Researcher: The binder covers a surface of helices, strands and loops, rich in lysine, arginine and tyrosine, on the ribonuclease P protein component from Eubacteriales.

The target is: MANFFSLKKNSEYRNVYRNGKSAANRYLVLYMFPNKGNGRRFGFSISKKVGKAVCRNRLRRILKEICRLNLDRFPDGQDYIFIVRQPSCDQDYHQLEKHLWHVFEKLNPQERL

The starting 68-residue minibinder is: QEETEVEREERSMKRFAKDWLKRAMKKAKTEDEREIAVETAEAMMGQFAAEYGIPESGVDFSFIDEND

Backbone model:
Amino acid sequence: MANFFSLKKNSEYRNVYRNGKSAANRYLVLYMFPNKGNGRRFGFSISKKVGKAVCRNRLRRILKEICRLNLDRFPDGQDYIFIVRQPSCDQDYHQLEKHLWHVFEKLNPQERL
Amino acid sequence: QEETEVEREERSMKRFAKDWLKRAMKKAKTEDEREIAVETAEAMMGQFAAEYGIPESGVDFSFIDEND
């Protein structure tokens, strides 16, 4: 059974983009907004300008796995959107994990420390 | 002739992304922040395409160039 939930509808994405707080680093942008529920929902937005379909699918898979394995580190009741920037295409799992936590800490400094 | 759901959603998403980008560009204080705003708007349309199974080549990104 998967404990990982995805944002699926455009209206859900628009709500987070419109109302959410955000931070960025060289590799990722992160948006967050309360969803008034008990769940954690994740969206991953990757434009074709980032890379070829194989690269984009790999990045999506890696980022989903990082989030799935670390659900307890993400505040509950929040929607998360990760936007992947072009330099991520040459990054491996461990590098992407580092970038994910870096941007998360930028947006949530008190949650980390 | 009636518009399909996909056509309606695309028009709605383009309008949202264009308006969002305009506001983000006004708030941006650095070139990096402007670059991120453009990338975000592009990613919004990429997600729309992915949701409907549409190749990104069939999605209109022209509003992005209007804000260069």

How do they meet?

Modeller: None of these binders has been made or tested, so structures and outcomes alike are predictions. The binder's first helix lays M13, F16 and W20 along the target helix bearing R14, Y17 and R18. Its second helix crosses the target's strands, and a loop reaches target K48.

Researcher: Does E35L with E39A improve binding, or is it a liability?

Modeller: It's a predicted liability. In the binder's second helix, L35 leans on target R85, but A39 gives up the salt bridge to that arginine. Hydrophobic contact seems a poor substitute for the charge pair.

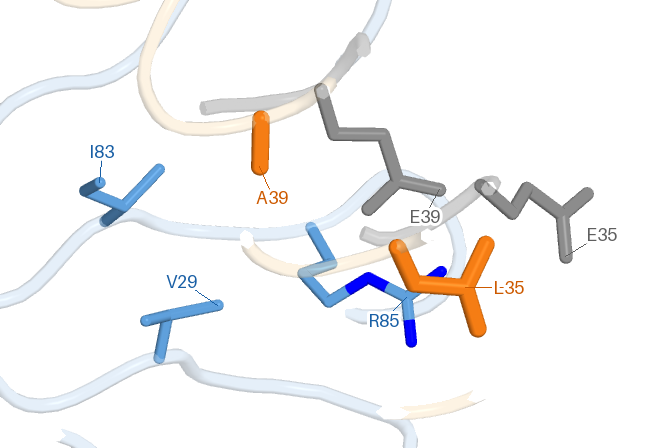
E39A and E35L near target V29, I83 and R85, with old side chains gray, new ones orange and target residues blue. Dashes in these pictures mark polar contacts in a single prediction; some don't hold up in repeat predictions, and the text doesn't count them.

Researcher: Does combining E35L, E39K and Y52M damage the starting interface?

Modeller: Yes, binding is expected to suffer. Binder positions 39 and 32 lose their salt bridges to target R85, which may repel the new lysine. M52 finds no lasting partner.

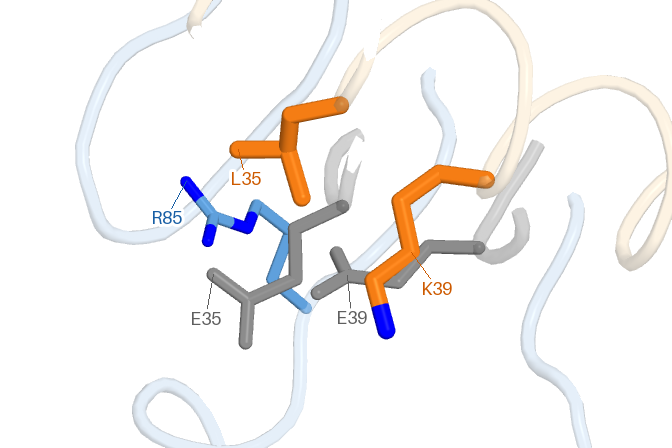
E39K and E35L beside target R85.

Researcher: Does the E42L, A43M, Q47M design gain or lose affinity?

Modeller: It loses a great deal of predicted affinity. These second-helix positions originally meet target K49, S45, I83 and Y13. Methionine may crowd the alanine's spot, but the binder can't be placed reliably, so the cause is uncertain.

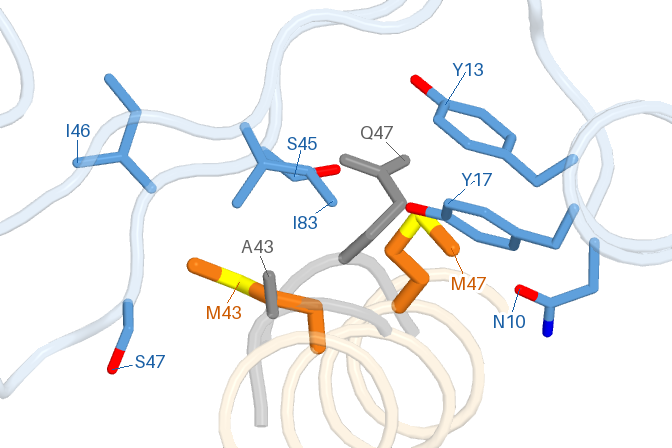
A43M and Q47M with target Y13, S45 and I83.

Researcher: Would you keep E9V with F16G, or drop it?

Modeller: Either way; modelled binding hardly shifts, and the start remains the running best. Neither new first-helix residue holds on to the target, and the ring lying against target R14, Y17 and R18 is gone. New contacts elsewhere, including binder E35 pairing with target R85, may compensate.

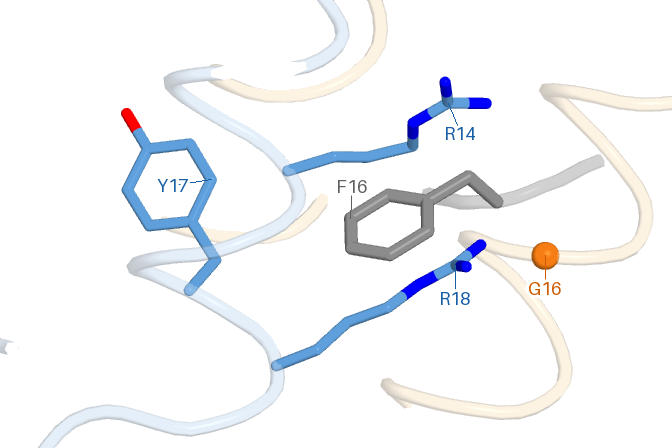
F16G opposite target R14, Y17 and R18.

Researcher: Do W20L, A43Y and F48Y help or hurt?

Modeller: They hurt badly in the prediction. The mutations remove the tryptophan that hydrogen-bonds to target Y17's backbone and put a large ring where alanine fits against target S45 and I83. Either could matter, but no dependable binding arrangement emerges.

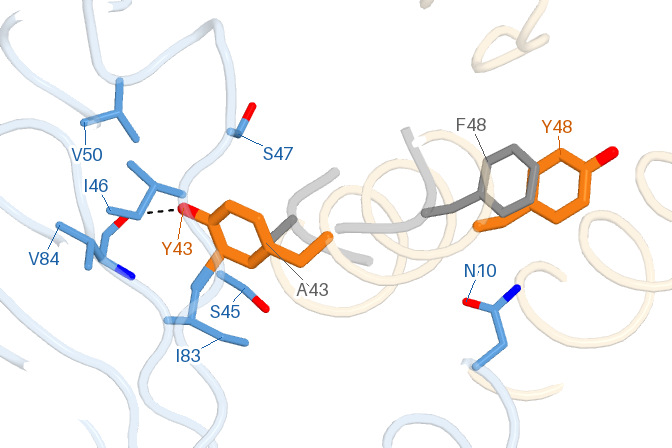
A43Y and F48Y near target N10, S45 and I83.

Researcher: Can you tell me whether E56Y with D65S harms the interface?

Modeller: No, it's predicted to benefit binding, and this design becomes the running best. In the binder's loop, E56 simply rests on target K48. Y56 also reaches target S47 and R56 and hydrogen-bonds to the backbone of I46. Binder position 65 stays off the target, so the tyrosine is the likelier contributor, though it isn't isolated.

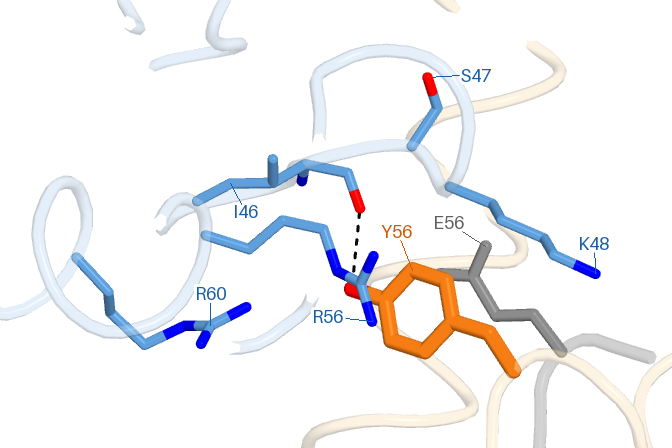
E56Y among target I46, S47, K48 and R56.

Researcher: Against that running best, do F16E, E39Y and M44N gain or lose affinity?

Modeller: Computed affinity falls sharply. Polar residues replace the hydrophobic ones covering target Y17, and target R85 loses an acidic partner. Both changes look unfavorable, although the new contacts are too uncertain to describe.

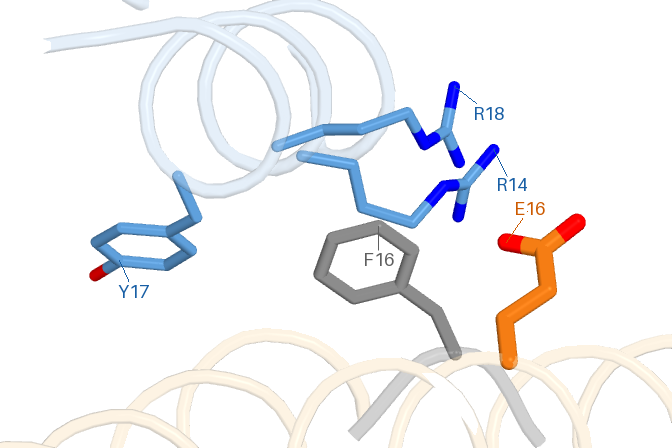
F16E beside target R14, Y17 and R18.

Researcher: Would you keep F16M with E35R?

Modeller: Drop it; predicted binding suffers greatly. Binder M16 retains target R14 but lets go of Y17 and R18. Binder R35 only grazes target R85, as the glutamate does, but brings a like charge toward it. Since glycine at 16 is tolerated in another design, lost packing alone may not explain this.

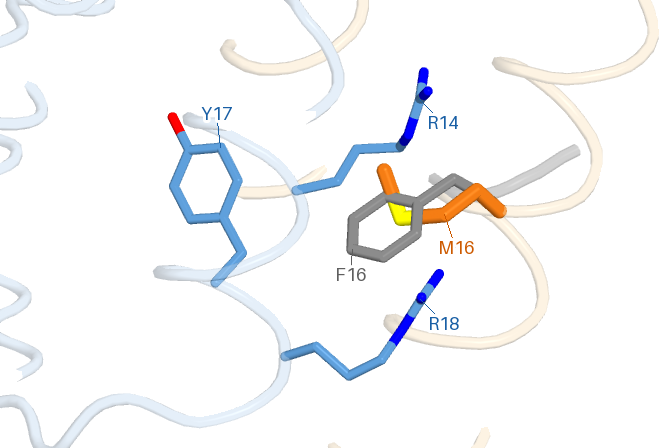
F16M with target R14, Y17 and R18.

Researcher: Are E10M, E42Q and Q47R an improvement or a liability?

Modeller: Neither; they're about neutral in the model and aren't carried forward. Binder Q42 still lies against target K49, without the salt bridge. R47 preserves the glutamine's hydrogen bond to target N10 and its contact with Y13 and S45, suggesting that another long polar side chain can serve. Binder position 10 remains outside the interface.

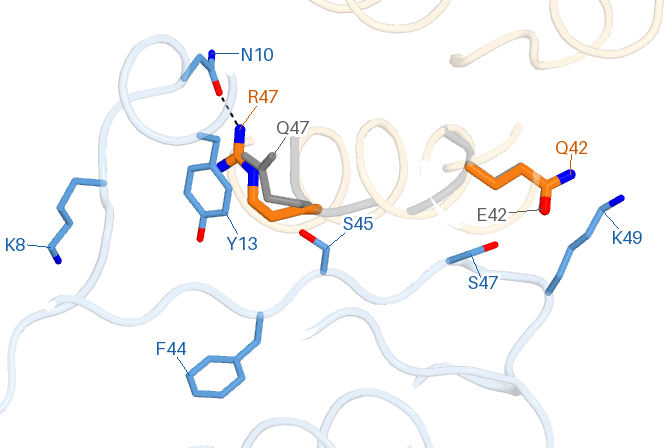
Q47R and E42Q near target N10, Y13, S45 and K49.

Researcher: Does I36M with S57R damage the interface?

Modeller: Yes, binding is expected to suffer severely. Binder position 36 shifts from target R85 to A24 and V29. In the binder's loop, R57 finds no partner, while Y56 loses its bond to target I46. Positive charge near target K48 may unsettle that loop.

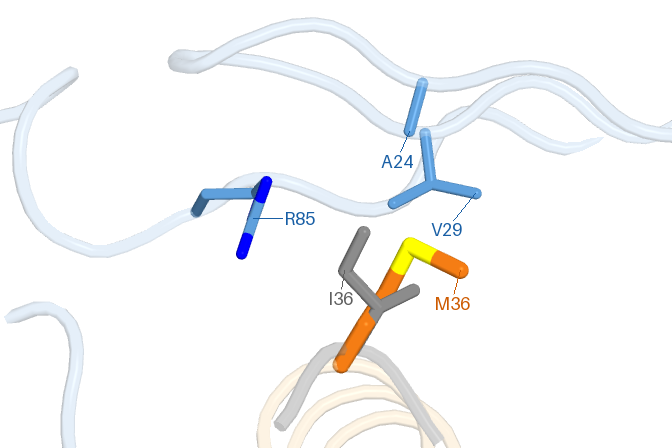
I36M among target A24, V29 and R85.

Researcher: Does affinity rise or fall with E42L, G46V and A50E?

Modeller: It's predicted to fall. Along the binder's second helix, E50 gains a salt bridge to target R60, while L42 forfeits the one to K49. Binder V46 settles against target I46 and S47, where Y56 loses its hold, so the added bulk may displace the loop.

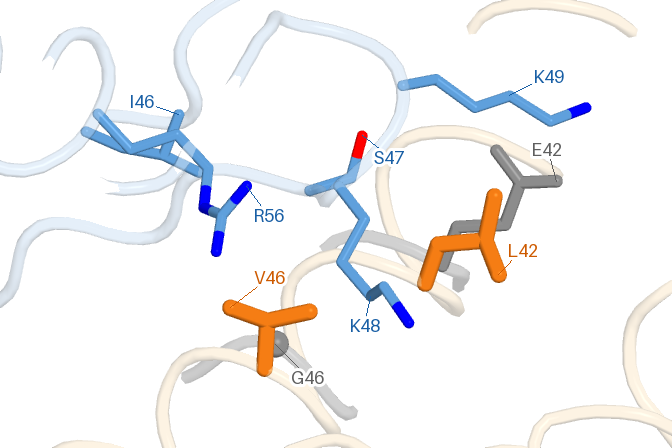
E42L and G46V beside target I46, S47 and K49.

Researcher: Keep or drop I36D with E42Q?

Modeller: Drop it; modelled binding is far weaker. Binder D36 trades hydrophobic contact with target R85 for a salt bridge, and Q42 merely brushes target S47 and K49. E42Q also appears in a neutral design, so suspicion falls on the aspartate, which may be costly to strip of water here.

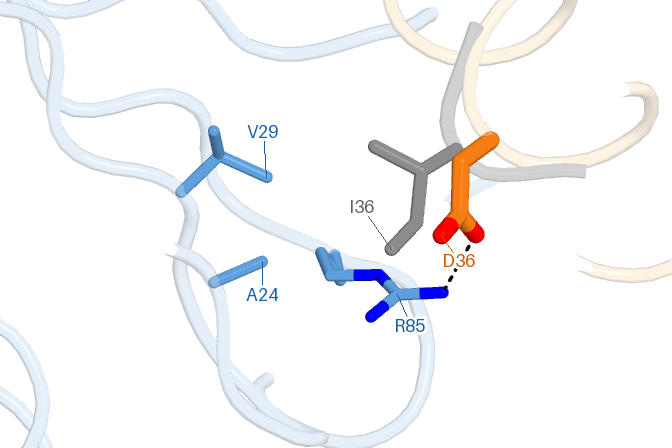
I36D near target A24, V29 and R85.

Researcher: Does F16A with R23K improve binding or impair it?

Modeller: It impairs predicted binding. Alanine only skims target R14, where phenylalanine spans R14, Y17 and R18, and binder E9 and Q47 lose hydrogen bonds to target N10. Binder position 23 has no stable contact either way. The contacts don't settle why the F16G design fares differently.

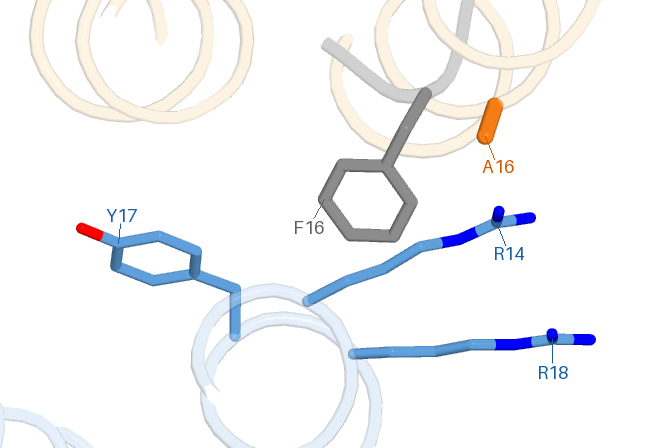
F16A facing target R14, Y17 and R18.

Researcher: Would E39H with Y52F harm the interface?

Modeller: Yes, computed binding suffers. Binder H39 turns to target K49, abandoning the salt bridge with R85, while position 52 stays at the fringe of target N10. Binder E35 picks up R85, apparently without making up the difference.

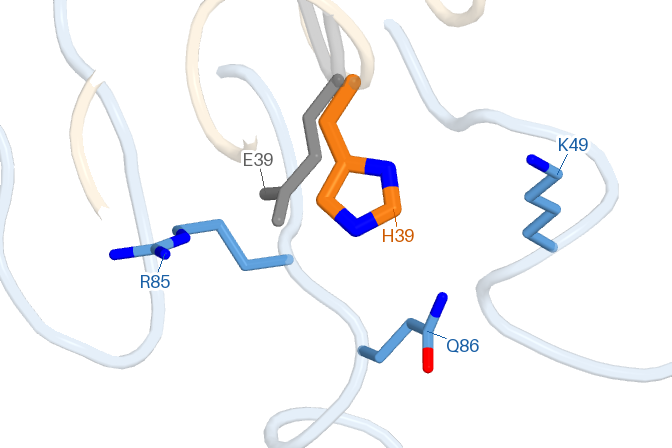
E39H with target K49, R85 and Q86.

Researcher: Do E42Q, Q47M and Y56P gain or lose affinity?

Modeller: They lose predicted affinity. Binder M47 spreads farther, reaching target Y17 and I81, but drops the hydrogen bond to N10. Q42 loses the charge pairing with target K49, and P56 retains only target K48. Broader packing seemingly fails to repay the lost polar bonds.

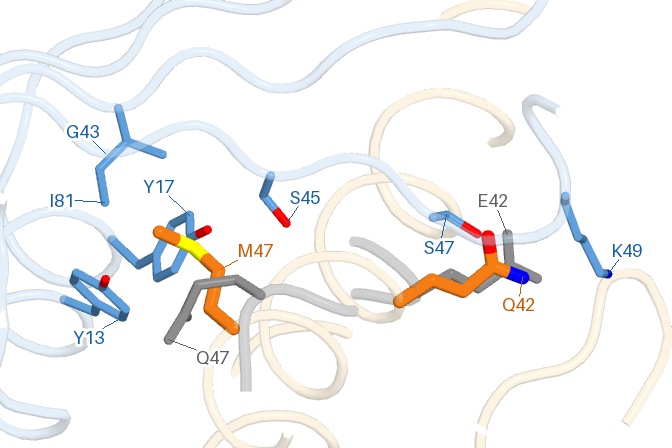
Q47M and E42Q near target Y13, Y17, K49 and I81.

Researcher: Would you keep E9N with Y56D?

Modeller: Either way; expected binding is about level, so the running best stands. Binder N9 loses the hydrogen bond to target N10. D56 bonds to the target backbone at K48 instead of I46, and binder D60 pairs with target K49. The loop may not need an aromatic ring.

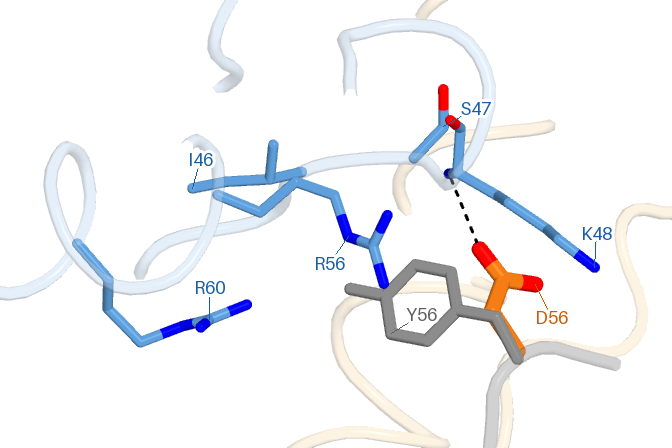
Y56D beside target I46, S47 and K48.

Researcher: Do A50E, I54V and Y56E improve binding, or are they a liability?

Modeller: They improve predicted binding and are carried forward. Binder E50 forms a salt bridge with target R60, which alanine scarcely reaches. The restored E56 gives up the tyrosine's bond to target I46 but lies along S47 and K48, with backbone hydrogen bonding to K48. Binder position 54 stays off the target. Acids plausibly suit this basic patch, but no mutation earns sole credit: A50E also appears in a weaker design, alongside E42L and G46V.

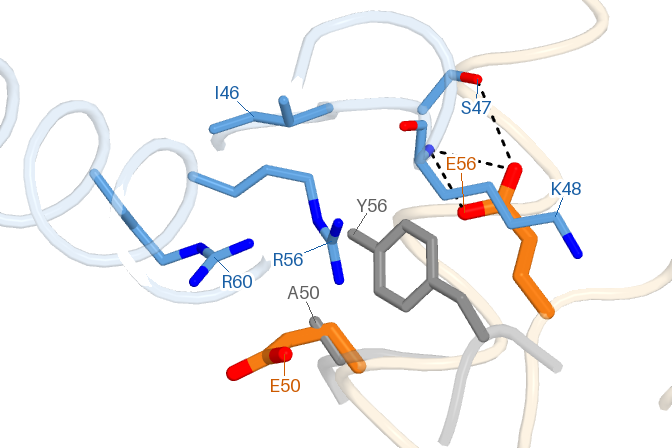
Y56E and A50E with target S47, K48 and R60.

Researcher: Which design is best overall?

Modeller: This last one, predicted to bind far better than the start. It carries A50E, I54V and D65S, with position 56 back at glutamate.

Its sequence is: QEETEVEREERSMKRFAKDWLKRAMKKAKTEDEREIAVETAEAMMGQFAEEYGVPESGVDFSFISEND

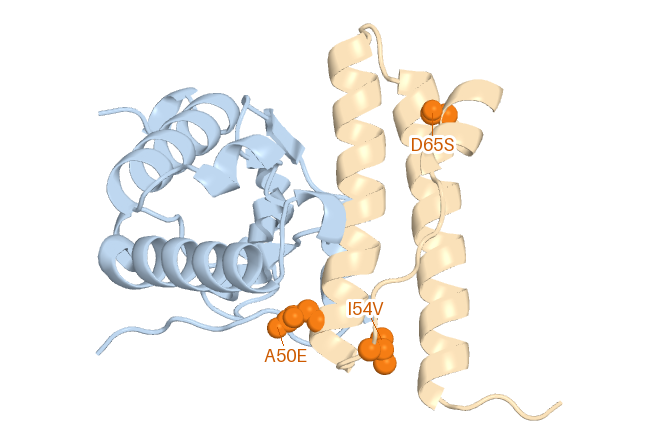
The whole final complex, with the target pale blue, the binder pale orange and side chains that differ from the start as orange spheres.

Researcher: What does this target want from a binder?

Modeller: The predictions favor a hydrophobic center flanked by acids, though mutations come in groups, so individual roles are inferred. Binder F16, W20 and M44 cover target Y17, I36 rests on target A24 and R85, and compact T40 and A43 fit against the strands. Binder E39, E42 and E50 pair with target R85, K49 and R60 respectively. Every design replacing E39 fares worse, whereas E42's charge and F16's ring are sometimes dispensable.

Binder position 47 appears to suit a long polar side chain that reaches target N10, and position 56 a residue that hydrogen-bonds to the target backbone at I46 or K48. The predictions argue against bulk at binder positions 43 and 46, aspartate at 36, and positive charge at 35, 39 or 57.